Variants of a minibinder against an Acidobacteriota four helix bundle protein

The target was a four helix bundle protein from Acidobacteriota.

Target sequence: MTRTRHYRDLIAWQKSMELARAIYGASEEFPKSETFGLRMQLRRSAVSVASHIADGHGRLTDVENRKCLSAARGALNELQTQTELATSLSFIAPALAEQLLDLSVEVAKLMNGLLGVLEKETR

Starting binder sequence: MKLTRAELLSWARLDERLAEETGNPNFRAVAELFRQLIASLDRNGEVSDEEAERLGELVLEYYGRVLEYVLERLQ

This is the structural model for those sequences.
Amino acid sequence: MTRTRHYRDLIAWQKSMELARAIYGASEEFPKSETFGLRMQLRRSAVSVASHIADGHGRLTDVENRKCLSAARGALNELQTQTELATSLSFIAPALAEQLLDLSVEVAKLMNGLLGVLEKETR
Amino acid sequence: MKLTRAELLSWARLDERLAEETGNPNFRAVAELFRQLIASLDRNGEVSDEEAERLGELVLEYYGRVLEYVLERLQ
């Protein structure tokens, strides 16, 4: 009785990978003083989103998948805050920040849609 | 570079938790790098700029490996 979970997981996953690559590009020019600061923290948040989505896809139950997606959403919220901070510090140009935040919102919408499907399936 | 033991420990614990939560072993590799920095700090009283730069670049590379691990599991 599996819903179209694989297809939706794949789309959310692919978009999260796109976001992570964009974060890597945006943080490449950060000052060396930020190696353990925002450069590291942004990259960790970005890869955590993708990792949690992938882990949730491999779970045997929808309850466990929902926990993984909730963790991914937390990592995404951290990424958004860190992107806004990096922009306020002029590490990211405003136009690029808008593109990154738009991507992050698209990932959020995909994850929220997936959470809604999983909640219906566990009822 | 002004890294404190408390910061390094906090980061090591975060990545250990991520490794457990996601099953992605590359987070554990990152945590081990932070623990190497802690050991250096404990042994020498400081972390040299050269060691911090070297291990920092490895941390960033292992976060890239997190993404590769995710891709490999798709196949």

All structures, and all judgments of whether an edit helped, hurt or preserved binding, were computed rather than measured.

The first edit was L74F, in the binder's third helix, where Leu74 rested against the target's Trp13. Predicted binding improved over the starting design. Phe74 kept that contact and also reached the target's Asp9, Leu10, Ala54 and His57, so the larger side chain probably covered surface that leucine had left open. This variant became the parent sequence, the base for further edits.

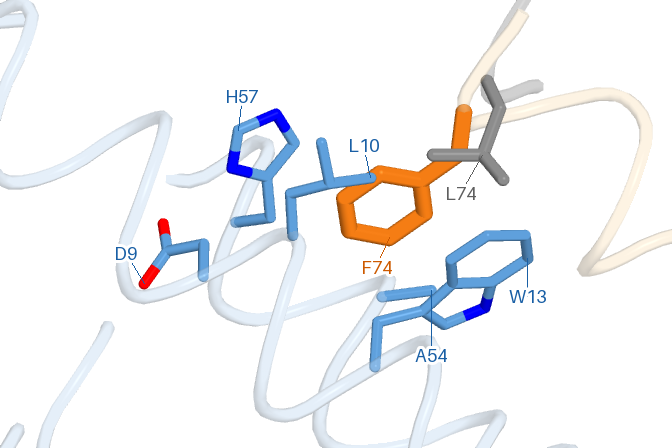
L74F, with the old side chain in gray, the new one in orange, and target residues Asp9, Leu10, Trp13, Ala54 and His57 in blue. Dashes in these pictures mark polar contacts in a single prediction; a bond that most other predictions lack is treated as absent in the text.

Y63Q and L67I came together in the same helix. Tyr63 lay against the target's Arg44 and Val47, while Leu67 touched its Met17, Ala20, Tyr24 and Val47. The variant was predicted to be a severely compromised binder. It could not be placed reliably on the target. Losing an aromatic ring or reshaping a hydrophobic contact could each have been responsible.

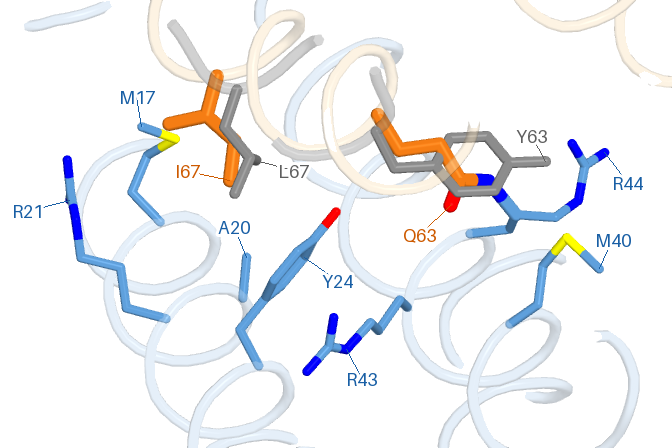
L67I and Y63Q with target residues Met17, Ala20, Arg21, Tyr24, Met40, Arg43 and Arg44.

L67K changed only Leu67, which faced the patch around the target's Met17, Ala20 and Val47. Modelled recognition of the target was far poorer. No dependable complex emerged, plausibly because burying a charge against these nonpolar side chains is costly.

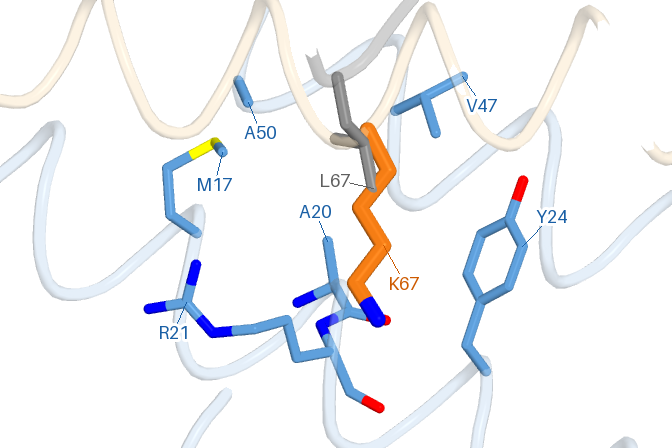
L67K, laid onto the parent's pose, with target residues Met17, Ala20, Arg21, Tyr24, Val47 and Ala50.

L60A and V70E were paired in the third helix, where Leu60 met the target's Arg39 and Met40, and Val70 its Trp13, Ala50 and Ser51. Computed binding improved relative to the parent sequence. Ala60 gave up the leucine's packing, but its backbone hydrogen-bonded to the target's Tyr24. Glu70 lay along the target's Trp13 and Ala54 and hydrogen-bonded to its Ser51. Glutamate may suit this mixed surface by offering a nonpolar stem and a polar tip, though neither edit was tested alone. Both were carried forward.

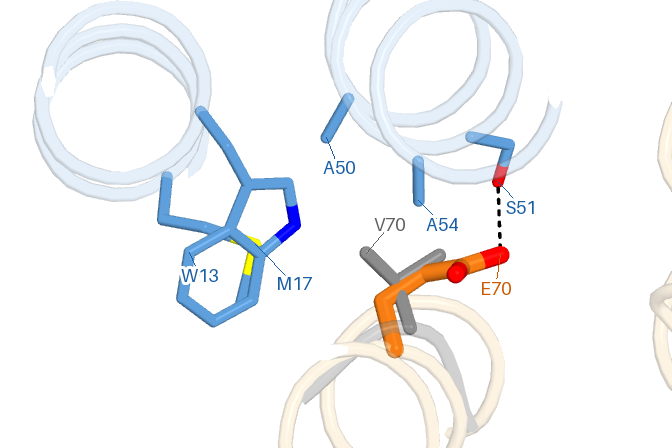
V70E with target residues Trp13, Met17, Ala50, Ser51 and Ala54.

W11M and T22N altered the first helix. Trp11 covered the target's Phe36 and Met40, and Thr22 touched its Ser51 and His52. The variant behaved as a much weaker binder in the prediction. Met11 retained only the Met40 contact, while Asn22 hydrogen-bonded to the target's Ser51 and touched its His52 and Asp55. Lost aromatic packing may have outweighed the new polar contact.

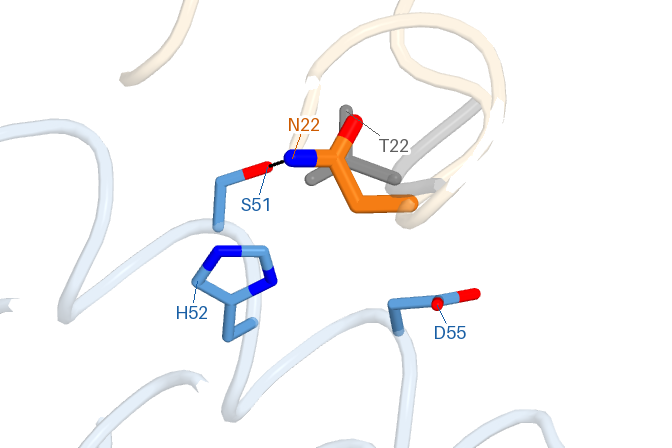
T22N with target residues Ser51, His52 and Asp55.

F27L and F74N replaced two binder rings: Phe27, in the second helix against the target's Val47 and Ser51, and Phe74, on the patch around its Trp13. Predicted recognition was much poorer. Leu27 made no lasting contact, and Asn74 kept only Trp13. The binder's Asp15 gained a salt bridge to the target's Arg44, but this apparently could not make up for the lost hydrophobic packing.

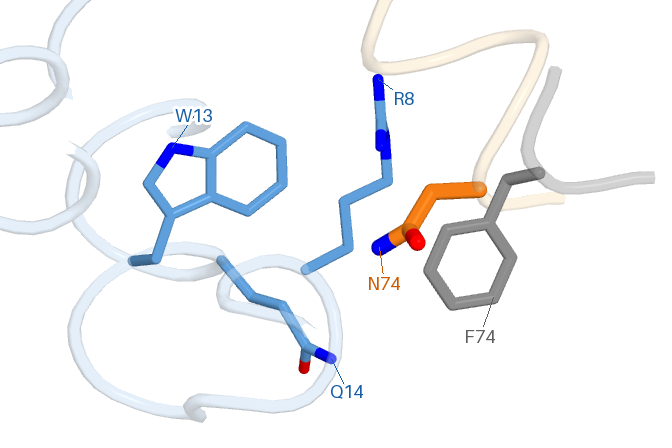
F74N, with the parent laid onto the new pose, near target residues Arg8, Trp13 and Gln14.

V66K changed a third-helix valine that leaned on the target's Val47. Predicted binding weakened sharply. The variant had no trustworthy bound arrangement, suggesting that lysine fitted this nonpolar contact as badly as it had at binder position 67.

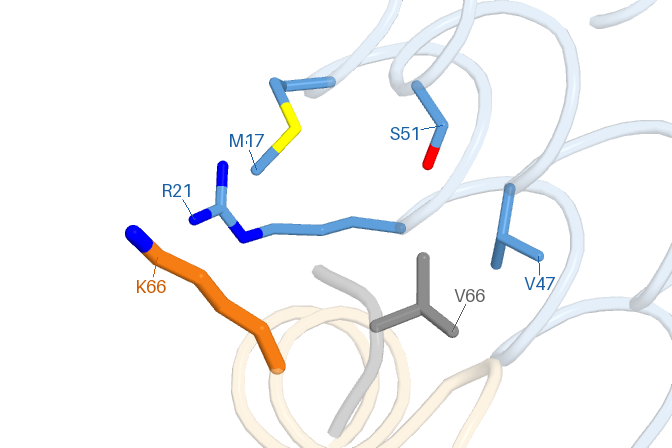
V66K, laid onto the parent's pose, with target residues Met17, Arg21, Val47 and Ser51.

L71E lay farther along that helix, where Leu71 touched the target's Trp13 and Met17. The variant was modelled as an improved binder. Glu71 preserved both contacts and added a salt bridge to the target's Arg21, so the gain likely came from pairing charges without sacrificing packing. The edit joined the parent sequence.

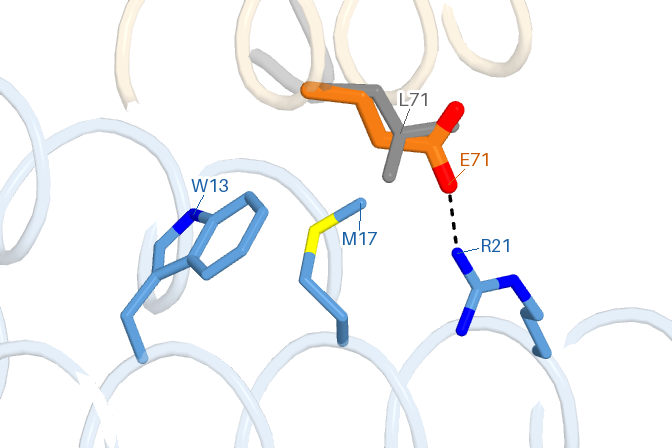
L71E with target residues Trp13, Met17 and Arg21.

L41V shortened a second-helix leucine that had no consistent contact with the target. Predicted recognition remained about the same. Val41 made no consistent contact either, which probably explains the indifference. The parent sequence kept its leucine.

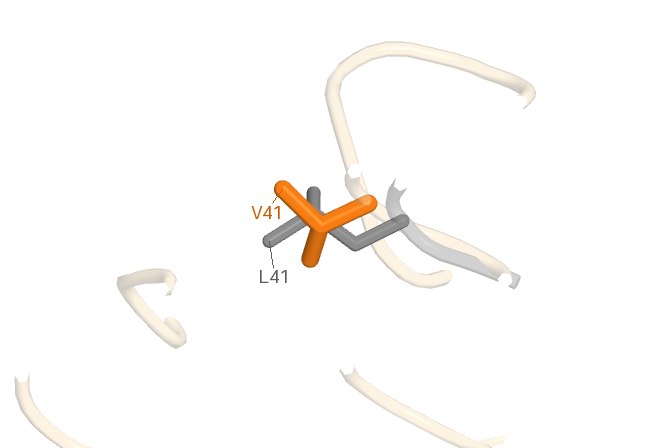
L41V, with no target residue close enough to be drawn.

F74D replaced the binder ring that spanned the target's Asp9, Leu10, Trp13, Ala54 and His57. Computed binding fell far below that of the parent sequence. Asp74 held none of these contacts. A short, charged side chain was presumably a poor match for the largely hydrophobic patch.

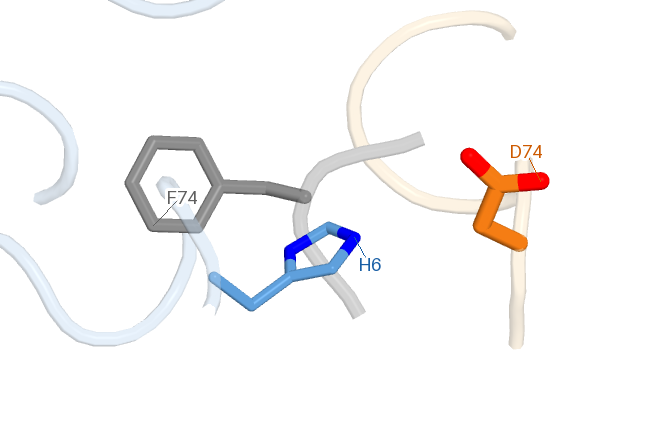
F74D, with the parent laid onto the new pose, near target residue His6.

F27S and E70Q changed two binder neighbors of the target's Ser51. Phe27 touched it and the target's Val47, while Glu70 hydrogen-bonded to it and lay on the target's Trp13. The variant was predicted to be a badly compromised binder. It had no convincing placement on the target. Removing the ring was the more drastic chemical change, but the glutamate's charge may also have mattered.

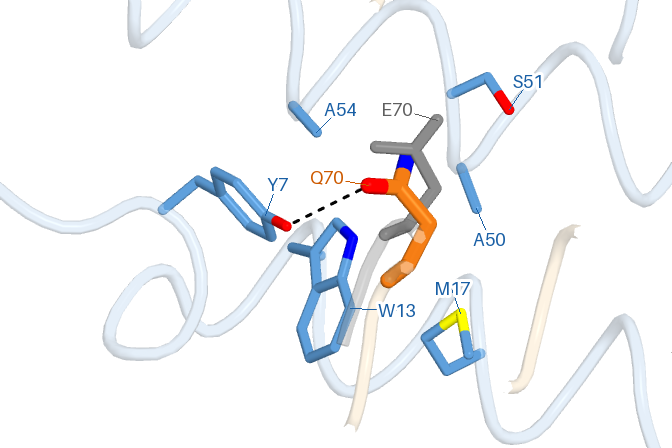
E70Q with target residues Tyr7, Trp13, Met17, Ala50, Ser51 and Ala54.

V59L lengthened a third-helix residue that sat against the target's Met40. Modelled recognition was far poorer. Leu59 touched the target's Phe36 instead, and the binder's Glu71 lost contact with the target's Trp13. The extra bulk may have nudged the helix out of a close fit.

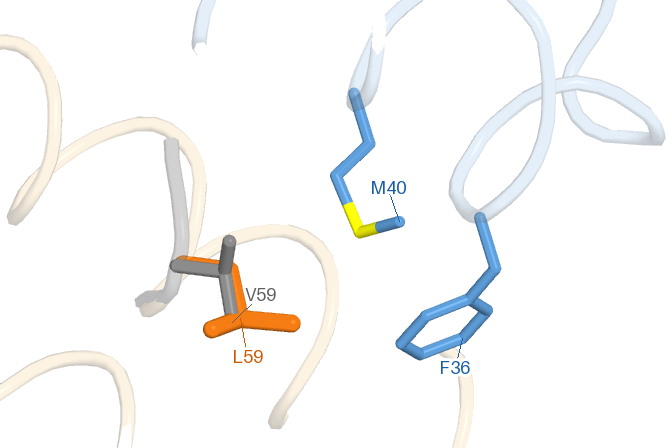
V59L with target residues Phe36 and Met40.

E21N was then combined with V59L. Glu21, in the first helix, touched the target's His52 and made a backbone hydrogen bond with its Arg59, while Val59 met its Met40. Predicted binding was greatly weakened. Asn21 kept the hydrogen bond but lost the packing, and Leu59 again moved to the target's Phe36. Since V59L alone had been very damaging, little can be concluded about E21N.

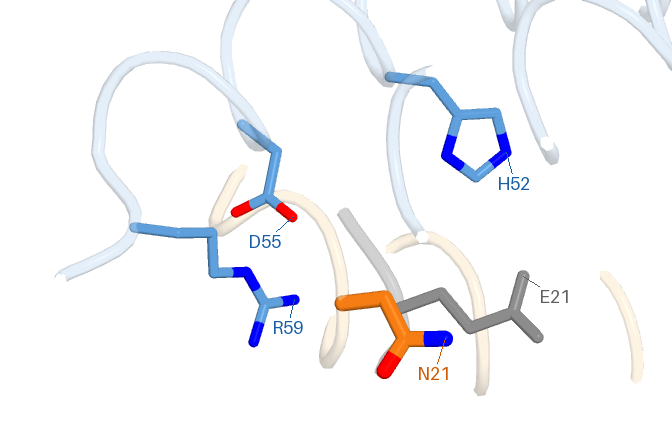
E21N with target residues His52, Asp55 and Arg59.

R73L edited a third-helix arginine that only grazed the target's Ser51, Ala54 and Asp55. The variant behaved as a weaker binder in the prediction. Leu73 made no persistent contact, and the loss may reflect a missing attraction to the target's negatively charged Asp55.

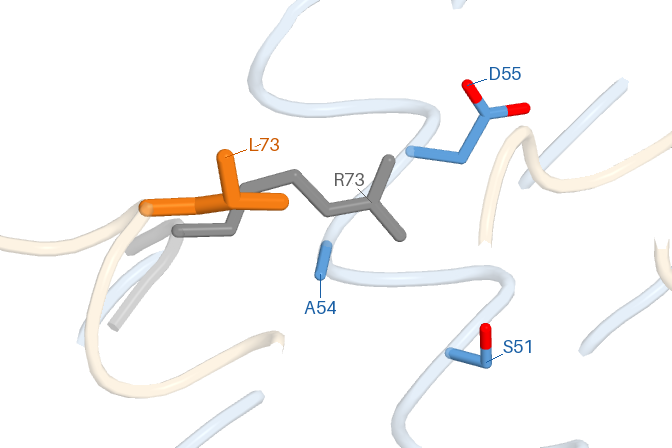
R73L with target residues Ser51, Ala54 and Asp55.

N24Y and G56R came as a pair. Asn24, in a binder loop, brushed the target's Ser51, and Gly56, in the third helix, lay just within reach of its Thr35, Phe36 and Arg39. Computed recognition was much poorer. No reliable complex was obtained, perhaps because one or both larger side chains crowded the interface.

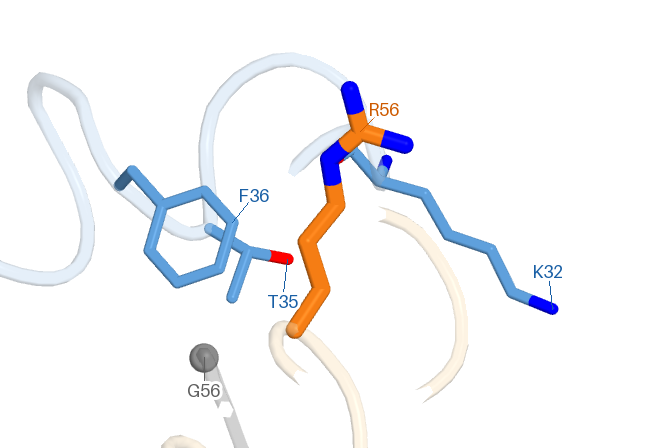
G56R with target residues Lys32, Thr35 and Phe36.

G56W changed only that glycine, beside the target loop bearing Thr35 and Phe36. Predicted binding dropped steeply. Again the binder could not be positioned with confidence. Both results at position 56 suggest that the helix passed too close to the target to accommodate a large side chain.

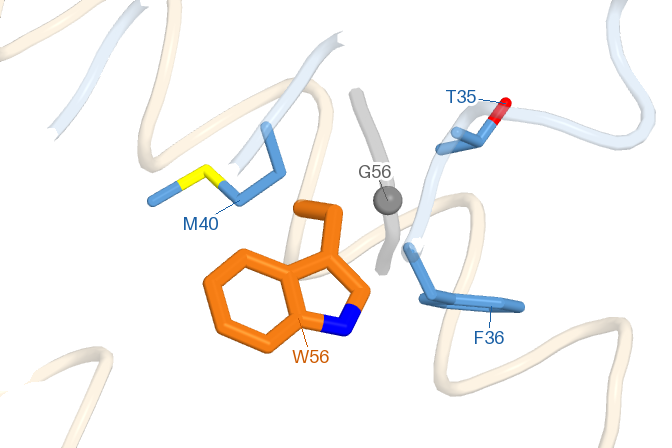
G56W with target residues Thr35, Phe36 and Met40.

E53D and L67V each trimmed a carbon from the third helix. Glu53 lay against the target's Lys32 and formed a salt bridge with it, while Leu67 touched its Met17, Ala20 and Val47. The variant was modelled as a far weaker binder. Asp53 kept the salt bridge without the packing, and Val67 no longer reached the target's Ala20. Shorter reach at either site could have contributed.

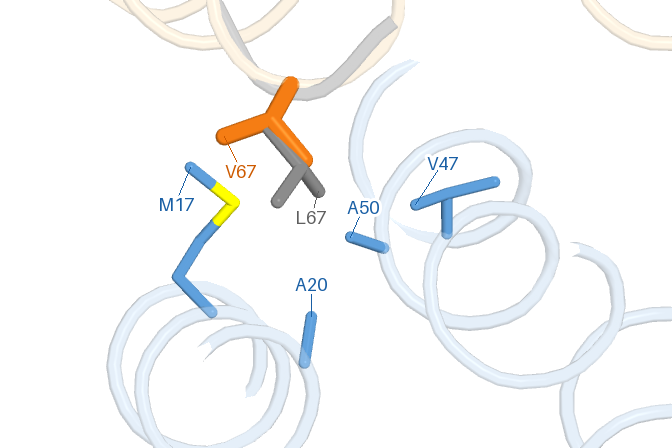
L67V with target residues Met17, Ala20, Val47 and Ala50.

A60D and Y69R added charges to the third helix. The backbone of Ala60 hydrogen-bonded to the target's Tyr24, whereas Tyr69 had no regular partner on the target. Predicted recognition was poorer. Asp60 kept the hydrogen bond and formed salt bridges with the target's Arg39 and Arg43, while Arg69 remained unengaged. The binder's Glu57 lost its own bridge to that Arg39, but the contacts do not clearly explain the decline.

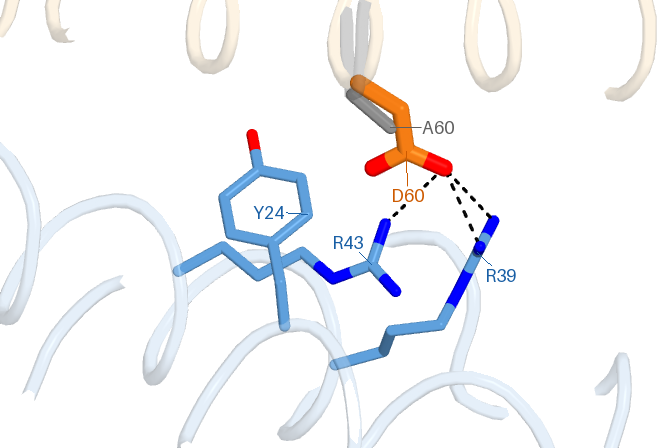
A60D with target residues Tyr24, Arg39 and Arg43.

L55I and F74I placed two isoleucines in the third helix. Leu55 skimmed the target's Phe36, and Phe74 covered the patch around its Trp13. Computed binding improved relative to the parent sequence. Ile55 stayed marginal, and Ile74 kept the target's Leu10, Trp13, Ala54 and His57 while releasing its Asp9. Isoleucine apparently preserved the useful hydrophobic coverage, but the contacts do not show why the pair did better or which edit mattered. Both were kept.

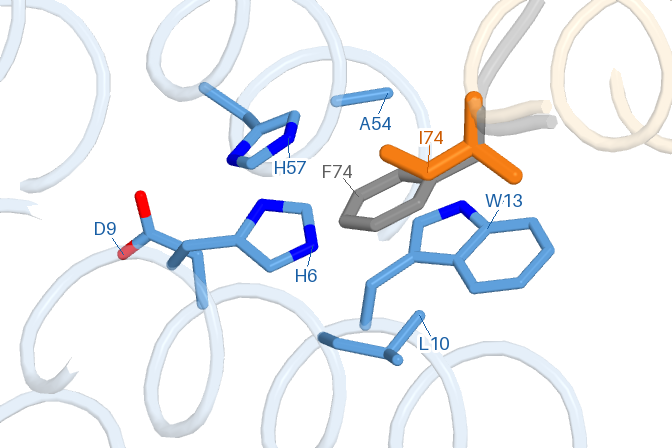
F74I with target residues His6, Asp9, Leu10, Trp13, Ala54 and His57.

That variant was the best overall. It carried L55I, L60A, V70E, L71E and L74I relative to the start, and was predicted to bind far better, with a confidently modelled interface.

Final binder sequence: MKLTRAELLSWARLDERLAEETGNPNFRAVAELFRQLIASLDRNGEVSDEEAERIGELVAEYYGRVLEYEEERIQ

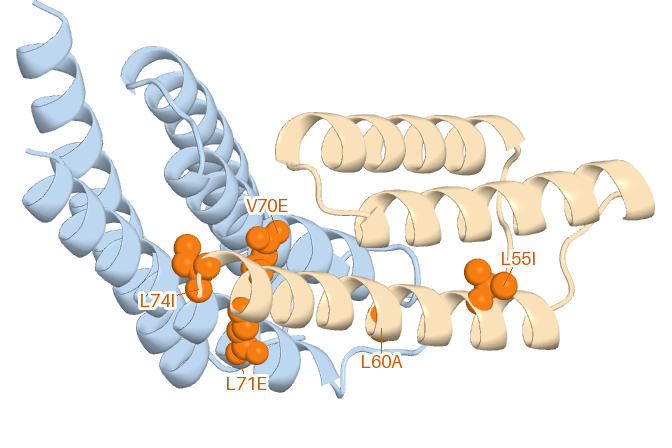
The final complex, with the target in pale blue, the binder in pale orange, and side chains that differ from the start as orange spheres.

For this target, the predictions favored a binder whose third helix laid closely fitted hydrophobic side chains along the surface: Val59 on the target's Met40, Tyr63 and Val66 on its Val47, and Leu67 among its Met17, Ala20 and Val47. Binder position 74 did best with isoleucine or phenylalanine covering the patch around the target's Trp13. From the other helices, aromatic Trp11 met the target's Phe36 and Met40, and Phe27 its Val47 and Ser51. These two and Tyr63 were only replaced alongside other edits, so their individual importance is less certain.

The favored charges had specific partners: Glu71 with the target's Arg21, Arg73 with its Asp55 (a salt bridge in the final model), and Glu70, which arrived together with the small Ala60, with its Ser51. Extra salt bridges did not guarantee a gain, as the variant carrying Asp60 showed. The predictions argued against bulk at binder position 56, leucine at 59, lysine at 66 or 67, and short polar side chains at 74.